Reading a nanobody interface on excinuclease ABC subunit A

The binder covers a mixed surface of bacterial excinuclease ABC subunit A, in a sequence that may be just one domain of the protein. A helix presents an isoleucine among charged side chains, and a loop just beyond it adds a valine and an arginine. Nearby lie a largely nonpolar stretch close to the N-terminus and a second helix bearing histidine and glutamate.

Target sequence: MTLLTYVVTIPMIESFKCADTEALHEGKRIARFVNIERVALRKLRQLEIAVRLEDLRIPPQNRLELLKGRRRGQYSIRINDQWRLCFVWKDGAAFDIEIVDYHS

The binder is a nanobody (VHH) of 119 residues, with three variable loops, CDR1 to CDR3, carried on a framework.

Starting design: QVQLVESGGGLVQAGGSLRLSCAASGSISNIRFMGWYRQAPGKQRELVATIFKDGSTHYADSVKGRFTISRDNAKNTVYLQMNSLKPEDTAVYYCRHGIRLGGTFYKYWGQGTQVTVSS

The two are predicted to dock like this:
Amino acid sequence: MTLLTYVVTIPMIESFKCADTEALHEGKRIARFVNIERVALRKLRQLEIAVRLEDLRIPPQNRLELLKGRRRGQYSIRINDQWRLCFVWKDGAAFDIEIVDYHS
Amino acid sequence: QVQLVESGGGLVQAGGSLRLSCAASGSISNIRFMGWYRQAPGKQRELVATIFKDGSTHYADSVKGRFTISRDNAKNTVYLQMNSLKPEDTAVYYCRHGIRLGGTFYKYWGQGTQVTVSS
């Protein structure tokens, strides 16, 4: 038995920037996200399963974007006209994941 | 720790079928997704199919209608039924599990199983 041939003991880890986004991802109802809950969870699933940043360009409505200004170094995908899912992409994983209100 | 072992790969003629299996062992709890990815020589690894905790599925456009992902939760096993195989399906197929434990989301890879489709 080669029970000990597990070469990858360091899993790929996602991290969350905001507690509300993390709680939503865990299945909790979050008041400020109630109207976007279904779409936001679908987009979080897309982050979960992606292996390349290019995977997130599909569907095109994601409008994958490298952000500027104070969010320099982050990417976003669109939830709707008001909300985006922002994250850092590094080493095949998403970090600092946050649902962000862009209407203000 | 989680270990993933794929099986069921092999050589098959175009138009044929194969069924891949991936058994998971170790600390198996709170699986958020199980999936299949593939990598052909000289190409990047790509998503093939995913089954989520709630039973919903996602397929790459190139395999829709031909491939079916399923699972047996009692055996911690995910399957990929591949029908109407084409030479372009030739690749190493990798199993992947996503598991959430506390505030941390872990993703594991299997070792891969070769699928070769001859014309």

Residues are numbered sequentially along each chain, not by an antibody scheme. Nothing here is measured: every structure and every effect on binding is a prediction.

At the start, the binder's F33, L47, T50, F52 and H58 gather around target I49. CDR2 also meets target R45, while CDR3 runs past target P11 to E14 and reaches H25 and E26. Each mutant is made from the running best and compared with it. Mutations always refer to the binder.

Mutant 1. F52I replaces a CDR2 phenylalanine that rests against target R45 and I49. The mutant ranks worse, and the starting design remains the running best. No reliable bound pose emerges, so the new contacts are unknown. A flat ring can cover both an isoleucine and the nonpolar stem of an arginine, and the shorter, branched replacement probably cannot, although it is also hydrophobic.

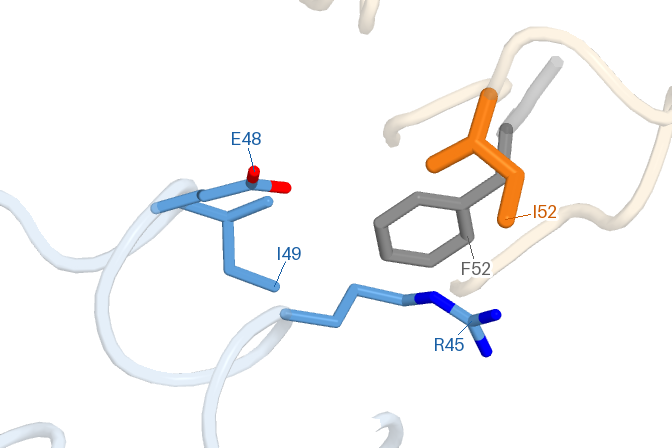
Close-up of F52I near target R45, E48 and I49, with the old side chain in gray, the new one in orange and the target's residues in blue. Here and below, any dashes link polar atoms that lie close in one sampled model; the text follows the consensus of the predictions, so the two can differ.

Mutant 2. S56D changes a CDR2 serine that hydrogen-bonds to target R45. Predicted affinity increases greatly, and this mutant becomes the running best. The aspartate forms a salt bridge with R45, which the binder's D54 already engages. Pairing the arginine with a full negative charge in place of a neutral hydroxyl is the likely source of the gain. It comes even though binder R100 loses its salt bridge with target E22 and binder T104 leaves target I13.

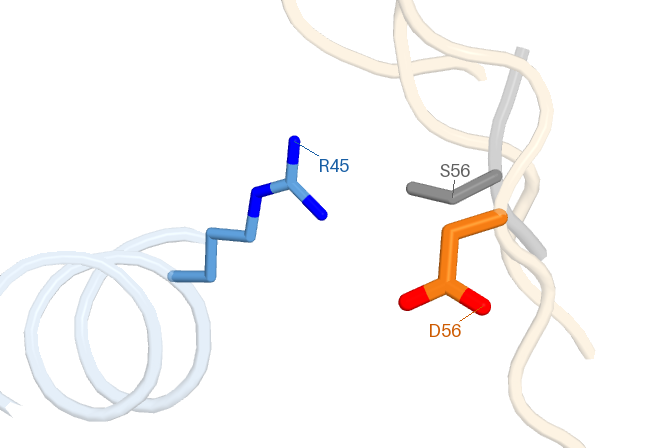
Close-up of S56D with target R45.

Mutant 3. T50H puts an imidazole ring in CDR2, where threonine lies against target I49. The result is a large predicted loss, and the mutation is dropped. The complex cannot be modelled with confidence. Since the threonine sits among several binder residues surrounding I49, a plausible explanation is that the larger ring has no room.

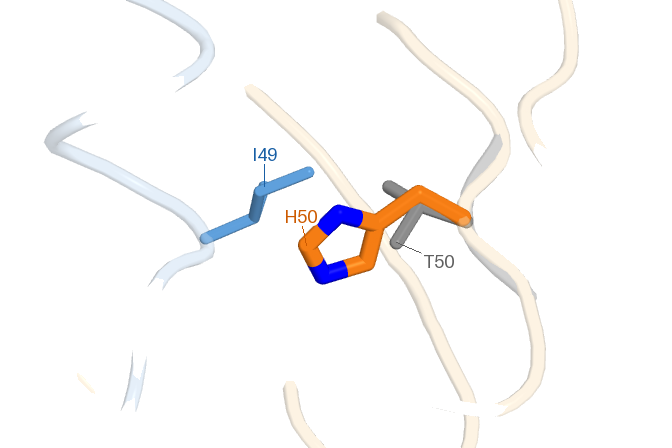
Close-up of T50H near target I49, with the mutant laid onto the earlier design's pose.

Mutant 4. K107D reverses a charge in CDR3. The lysine forms a salt bridge with target E14, hydrogen-bonds to the backbone of E48, and meets M12 through both packing and a backbone-to-backbone hydrogen bond. The mutation is predicted to improve binding and joins S56D in the running best. The pose shifts, leaving the aspartate only grazing target Y6, V7, V8, I10 and M12. Binder E46 now lies against target R52 and forms a salt bridge with it. Meanwhile, binder R32 leaves target H25 and approaches the like charge of R45, and binder R100 stops packing against target E26. The aspartate's own contacts do not explain the gain, which may come from the reseating of the whole binder.

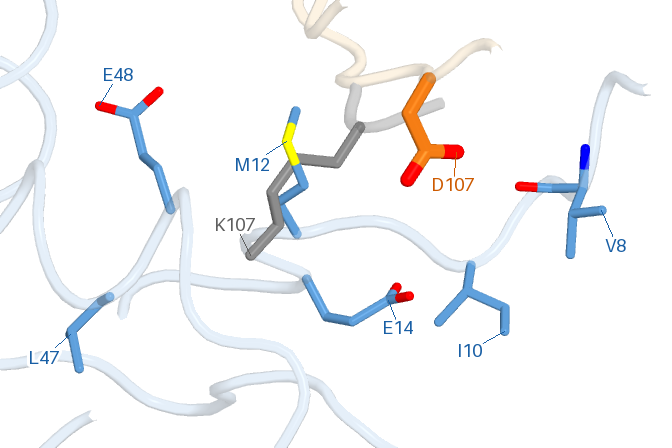
Close-up of K107D with target V8, I10, M12, E14, L47 and E48.

Mutant 5. T50W returns to the CDR2 threonine that touches target I49, this time with tryptophan. Predicted affinity decreases sharply, so the threonine stays. As with histidine, there is no trustworthy pose to inspect. The two rings differ considerably in polarity but both are bigger than threonine, which strengthens the inference that space is what limits this position.

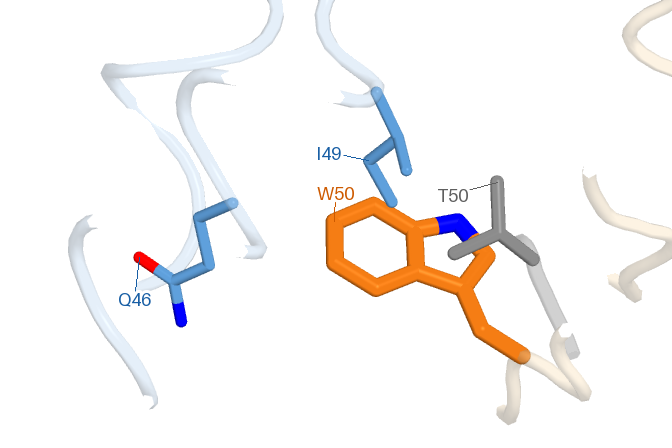
Close-up of T50W near target Q46 and I49.

Mutant 6. D107V exchanges the CDR3 aspartate, in light contact with target Y6, V7, V8, I10 and M12, for a nonpolar residue. The mutant ranks worse and is set aside. Valine does settle against M12, a reasonable match on paper, so the contacts leave the loss unexplained. Aspartate has now outranked both lysine and valine here, perhaps because its charge or its effect on the loop's shape suits the shifted pose.

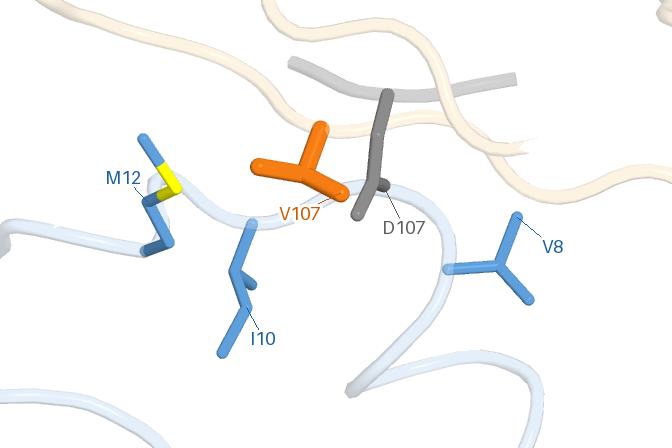
Close-up of D107V with target V8, I10 and M12.

Mutant 7. Y108L alters a CDR3 tyrosine that, in the current pose, leans on target V7. Predicted affinity is essentially unchanged, and the running best keeps its tyrosine. Leucine makes the same contact with V7, and binder Q3 picks up a contact with target T5. This spot seems to need only some nonpolar surface, with no particular demand for a ring or a hydroxyl.

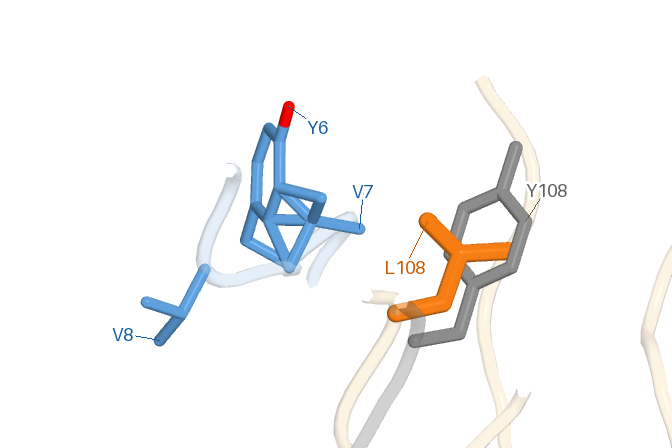
Close-up of Y108L with target Y6, V7 and V8.

Mutant 8. F33G removes the CDR1 side chain that packs against target I49. This is predicted to destabilize the complex severely, and it is not carried forward. The mutant has no dependable bound structure. Glycine probably leaves a gap in the nonpolar enclosure around I49, and its flexibility may also loosen CDR1.

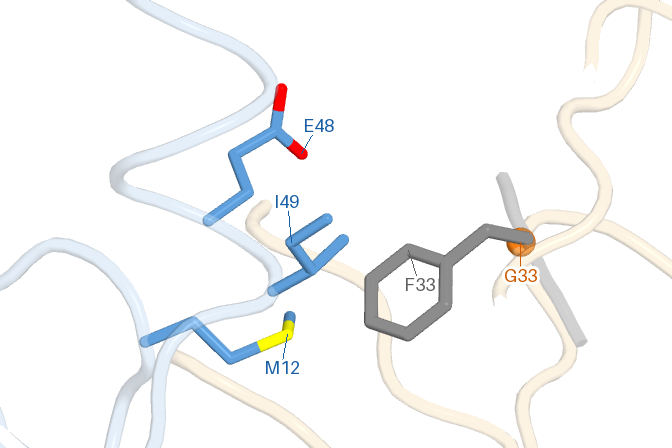
Close-up of F33G near target M12, E48 and I49, with the mutant laid onto the earlier design's pose.

Mutant 9. R96F replaces an arginine at the base of CDR3 that hydrogen-bonds to the backbone of target I49. The mutant ranks far worse, so the arginine is retained. Its placement on the target is too uncertain for contacts to be read. Phenylalanine cannot donate a hydrogen bond to a backbone carbonyl, so the loss of that anchor is a likely contributor.

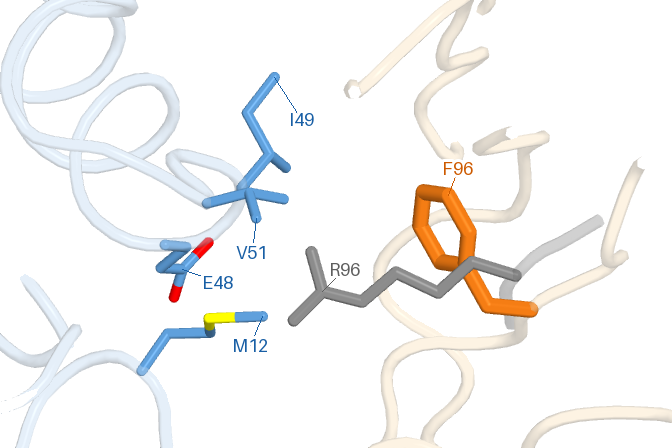
Close-up of R96F with target M12, E48, I49 and V51.

Mutant 10. R32S shortens a CDR1 arginine that forms a salt bridge with target E48 but also lies near the positive charge of target R45. The mutation is predicted to impair binding and is discarded. Serine makes no lasting contact with the target. Binder R100 takes up a salt bridge with E48 and binder F105 packs against that glutamate, evidently without making up the difference. The attraction between R32 and E48 appears to be worth more than relief from the nearby like charge.

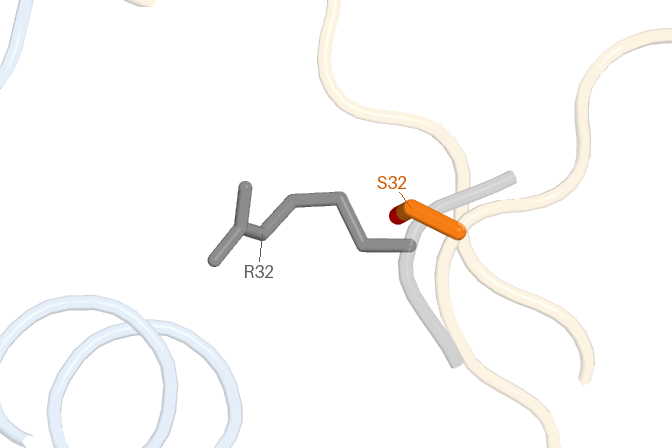
Close-up of R32S, with the old binder laid onto the new pose and no target residue close enough to be drawn.

Mutant 11. H58F changes a CDR2 histidine that touches target Q46, I49 and I58. There is a predicted gain, and the mutation enters the running best alongside S56D and K107D. The phenylalanine lies along the target helix, against R42, R45, Q46 and I49. Its neighbors engage as well: binder D56 adds a salt bridge with R42, and the backbone of binder T57 hydrogen-bonds to the same arginine. A broad, nonpolar ring probably fits the isoleucine and the stems of these long side chains better than histidine does, seating CDR2 within reach of R42.

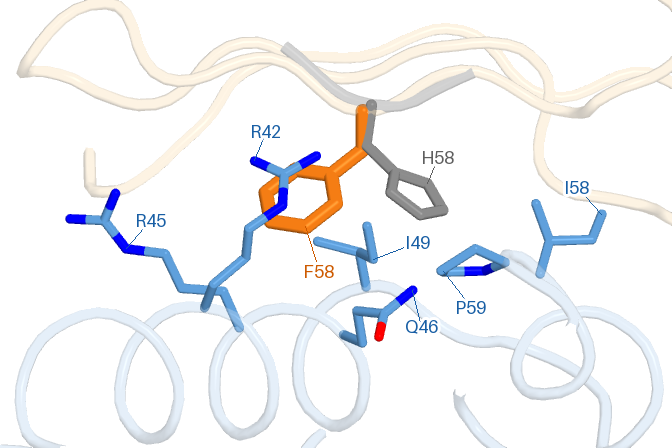
Close-up of H58F with target R42, R45, Q46, I49, I58 and P59.

Mutant 12. L101I swaps a CDR3 leucine with no stable target contact for its isomer. The mutant ranks about the same, and the running best stands. Isoleucine also stays clear of the target. Elsewhere, binder Y106 meets target I10 and binder Q111 meets target Y6, while binder F33 loses touch with target M12. A conservative change away from the contact surface would be expected to matter little, and these rearrangements have no evident net effect.

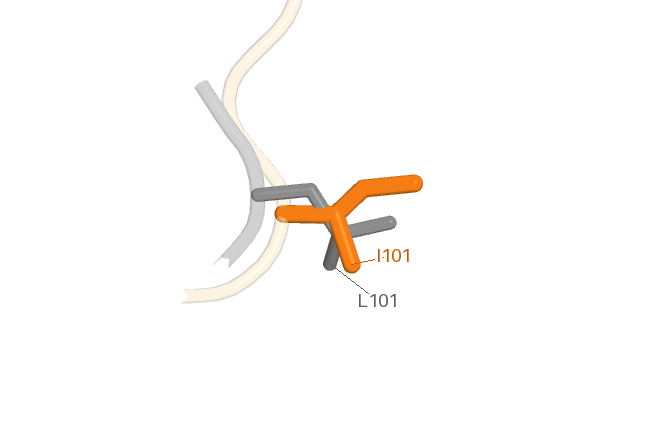
Close-up of L101I, with no target residue close enough to be drawn.

Mutant 13. F58L puts an aliphatic side chain in place of the CDR2 ring that covers target R42, R45, Q46 and I49. Predicted affinity decreases, and phenylalanine is kept. Leucine still reaches R42, Q46 and I49, but not R45. The loss comes although binder R32 moves away from R45 and regains a hydrogen bond to target H25, and binder R32 and F33 both pack against target E48. Being nonpolar thus seems insufficient at position 58, where the breadth of the ring probably counts too.

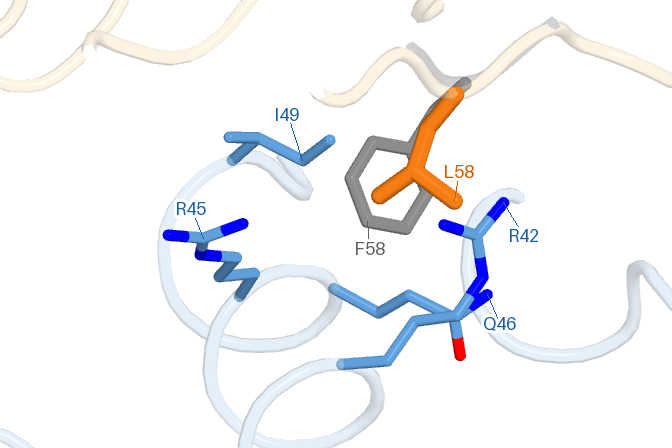
Close-up of F58L with target R42, R45, Q46 and I49.

Mutant 14. D54E lengthens a CDR2 acid that forms a salt bridge with target R45. The predicted effect is neutral, and the aspartate stays in the running best. Glutamate keeps the salt bridge, while binder R32 gains packing against target E48 and binder Q44 against target R52. The flexible arginine can presumably accommodate a carboxylate at either length.

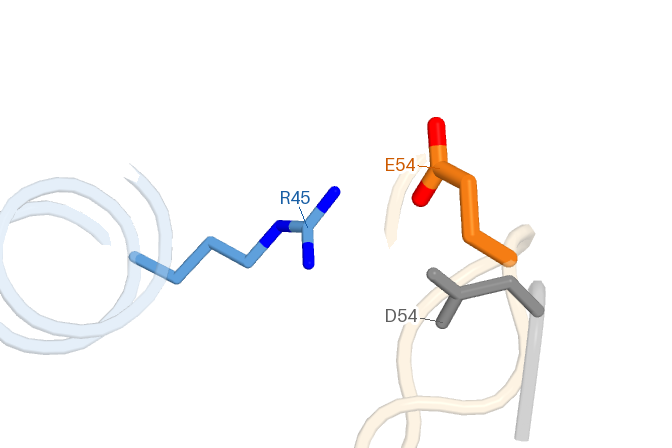
Close-up of D54E with target R45.

Mutant 15. R96F is tried again, now in a binder carrying H58F. Here the CDR3 arginine packs against target M12 as well as hydrogen-bonding to the backbone of I49. The mutation is predicted to destabilize the complex and is again left out. This time a pose is available: phenylalanine keeps the M12 contact but lacks the hydrogen bond. In the framework, binder L47 loses its packing and backbone hydrogen bond with target D55, and binder W109 leaves target V51. New contacts from binder R32 to target H25 and E48, and from binder F33 to E48, do not compensate. The arginine's hydrogen bond may therefore help hold the neighboring framework against the target.

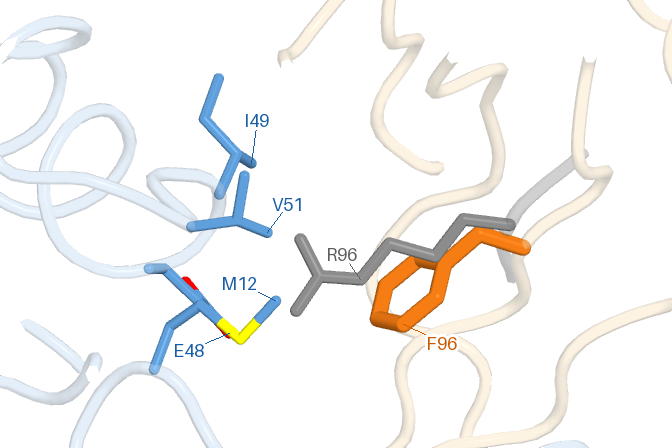
Close-up of R96F in the binder carrying H58F, with target M12, E48, I49 and V51.

Mutant 16. R100H replaces a CDR3 arginine that forms a salt bridge with target E26. Predicted binding holds roughly level, and the running best is unchanged. Histidine only brushes E26, while binder R32 gains a hydrogen bond to target H25. Either the salt bridge contributes little, as is common for ion pairs exposed to water, or the new hydrogen bond offsets its loss.

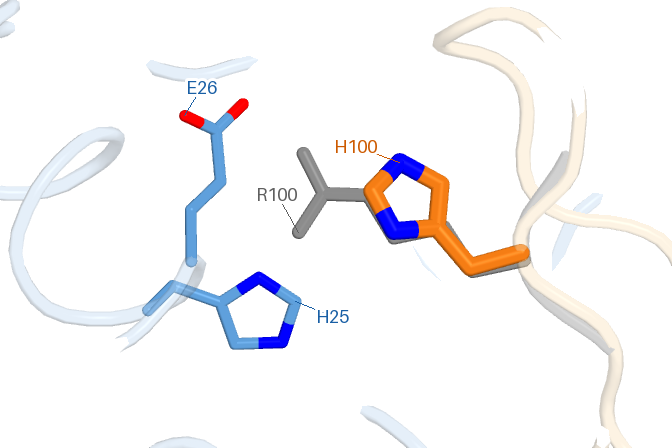
Close-up of R100H with target H25 and E26.

Mutant 17. F58N introduces a small polar amide where the CDR2 phenylalanine spans target R42, R45, Q46 and I49. The outcome is a predicted loss, so the mutation is not adopted. Asparagine touches only I49. Binder D56 and T57 both lose their bonds to R42, and binder F33 leaves target M12. Contacts gained elsewhere, from binder R32, Q44 and T104 to target H25, R52 and M12 respectively, are not enough. Together with the histidine and leucine results, this suggests that position 58 works best with a side chain that is both broad and nonpolar.

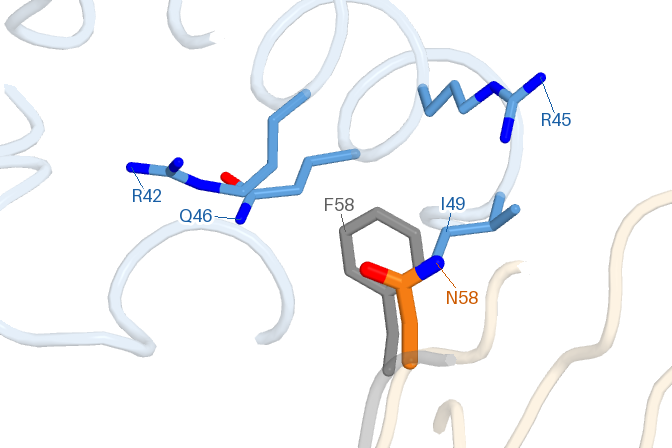
Close-up of F58N with target R42, R45, Q46 and I49.

The best design overall is mutant 11, which carries S56D, K107D and H58F. It ranks far better than the starting design, and its interface is predicted with confidence.

Final design: QVQLVESGGGLVQAGGSLRLSCAASGSISNIRFMGWYRQAPGKQRELVATIFKDGDTFYADSVKGRFTISRDNAKNTVYLQMNSLKPEDTAVYYCRHGIRLGGTFYDYWGQGTQVTVSS

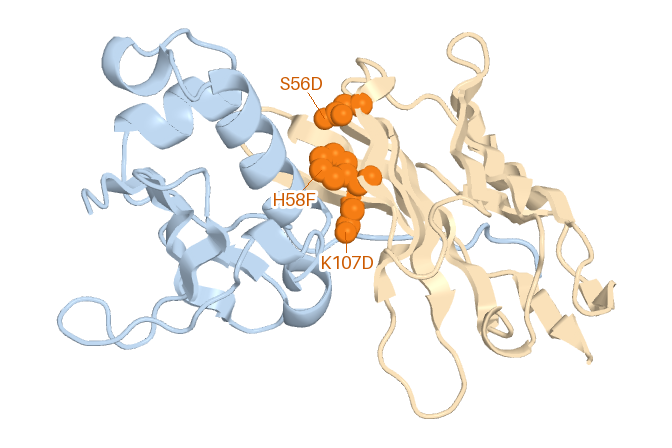
The whole final complex, with the target in pale blue, the binder in pale orange and the side chains that differ from the start as orange spheres.

The predictions favor, above all, a binder that encloses target I49 closely. That means phenylalanine at binder positions 33, 52 and 58, a compact threonine at 50, and an arginine at 96 to hydrogen-bond to the I49 backbone. Binder Y37, L47 and W109 extend this surface toward target V51 and D55, and binder E46 pairs with target R52, although none of these framework residues is tested by mutation.

Around that core, the predictions favor complementary charge: aspartate at binder position 56 for target R42 and R45, either acid at 54 for R45, and arginine at 32 for target E48. Aspartate is also preferred at 107, for reasons its contacts do not reveal. Positions 100, 101 and 108 tolerate the one substitution tried at each.

The changes to avoid, on these predictions, are bulky rings at 50, smaller side chains in place of the three phenylalanines, and replacements at 32 or 96 that give up the arginine's polar contact with the target.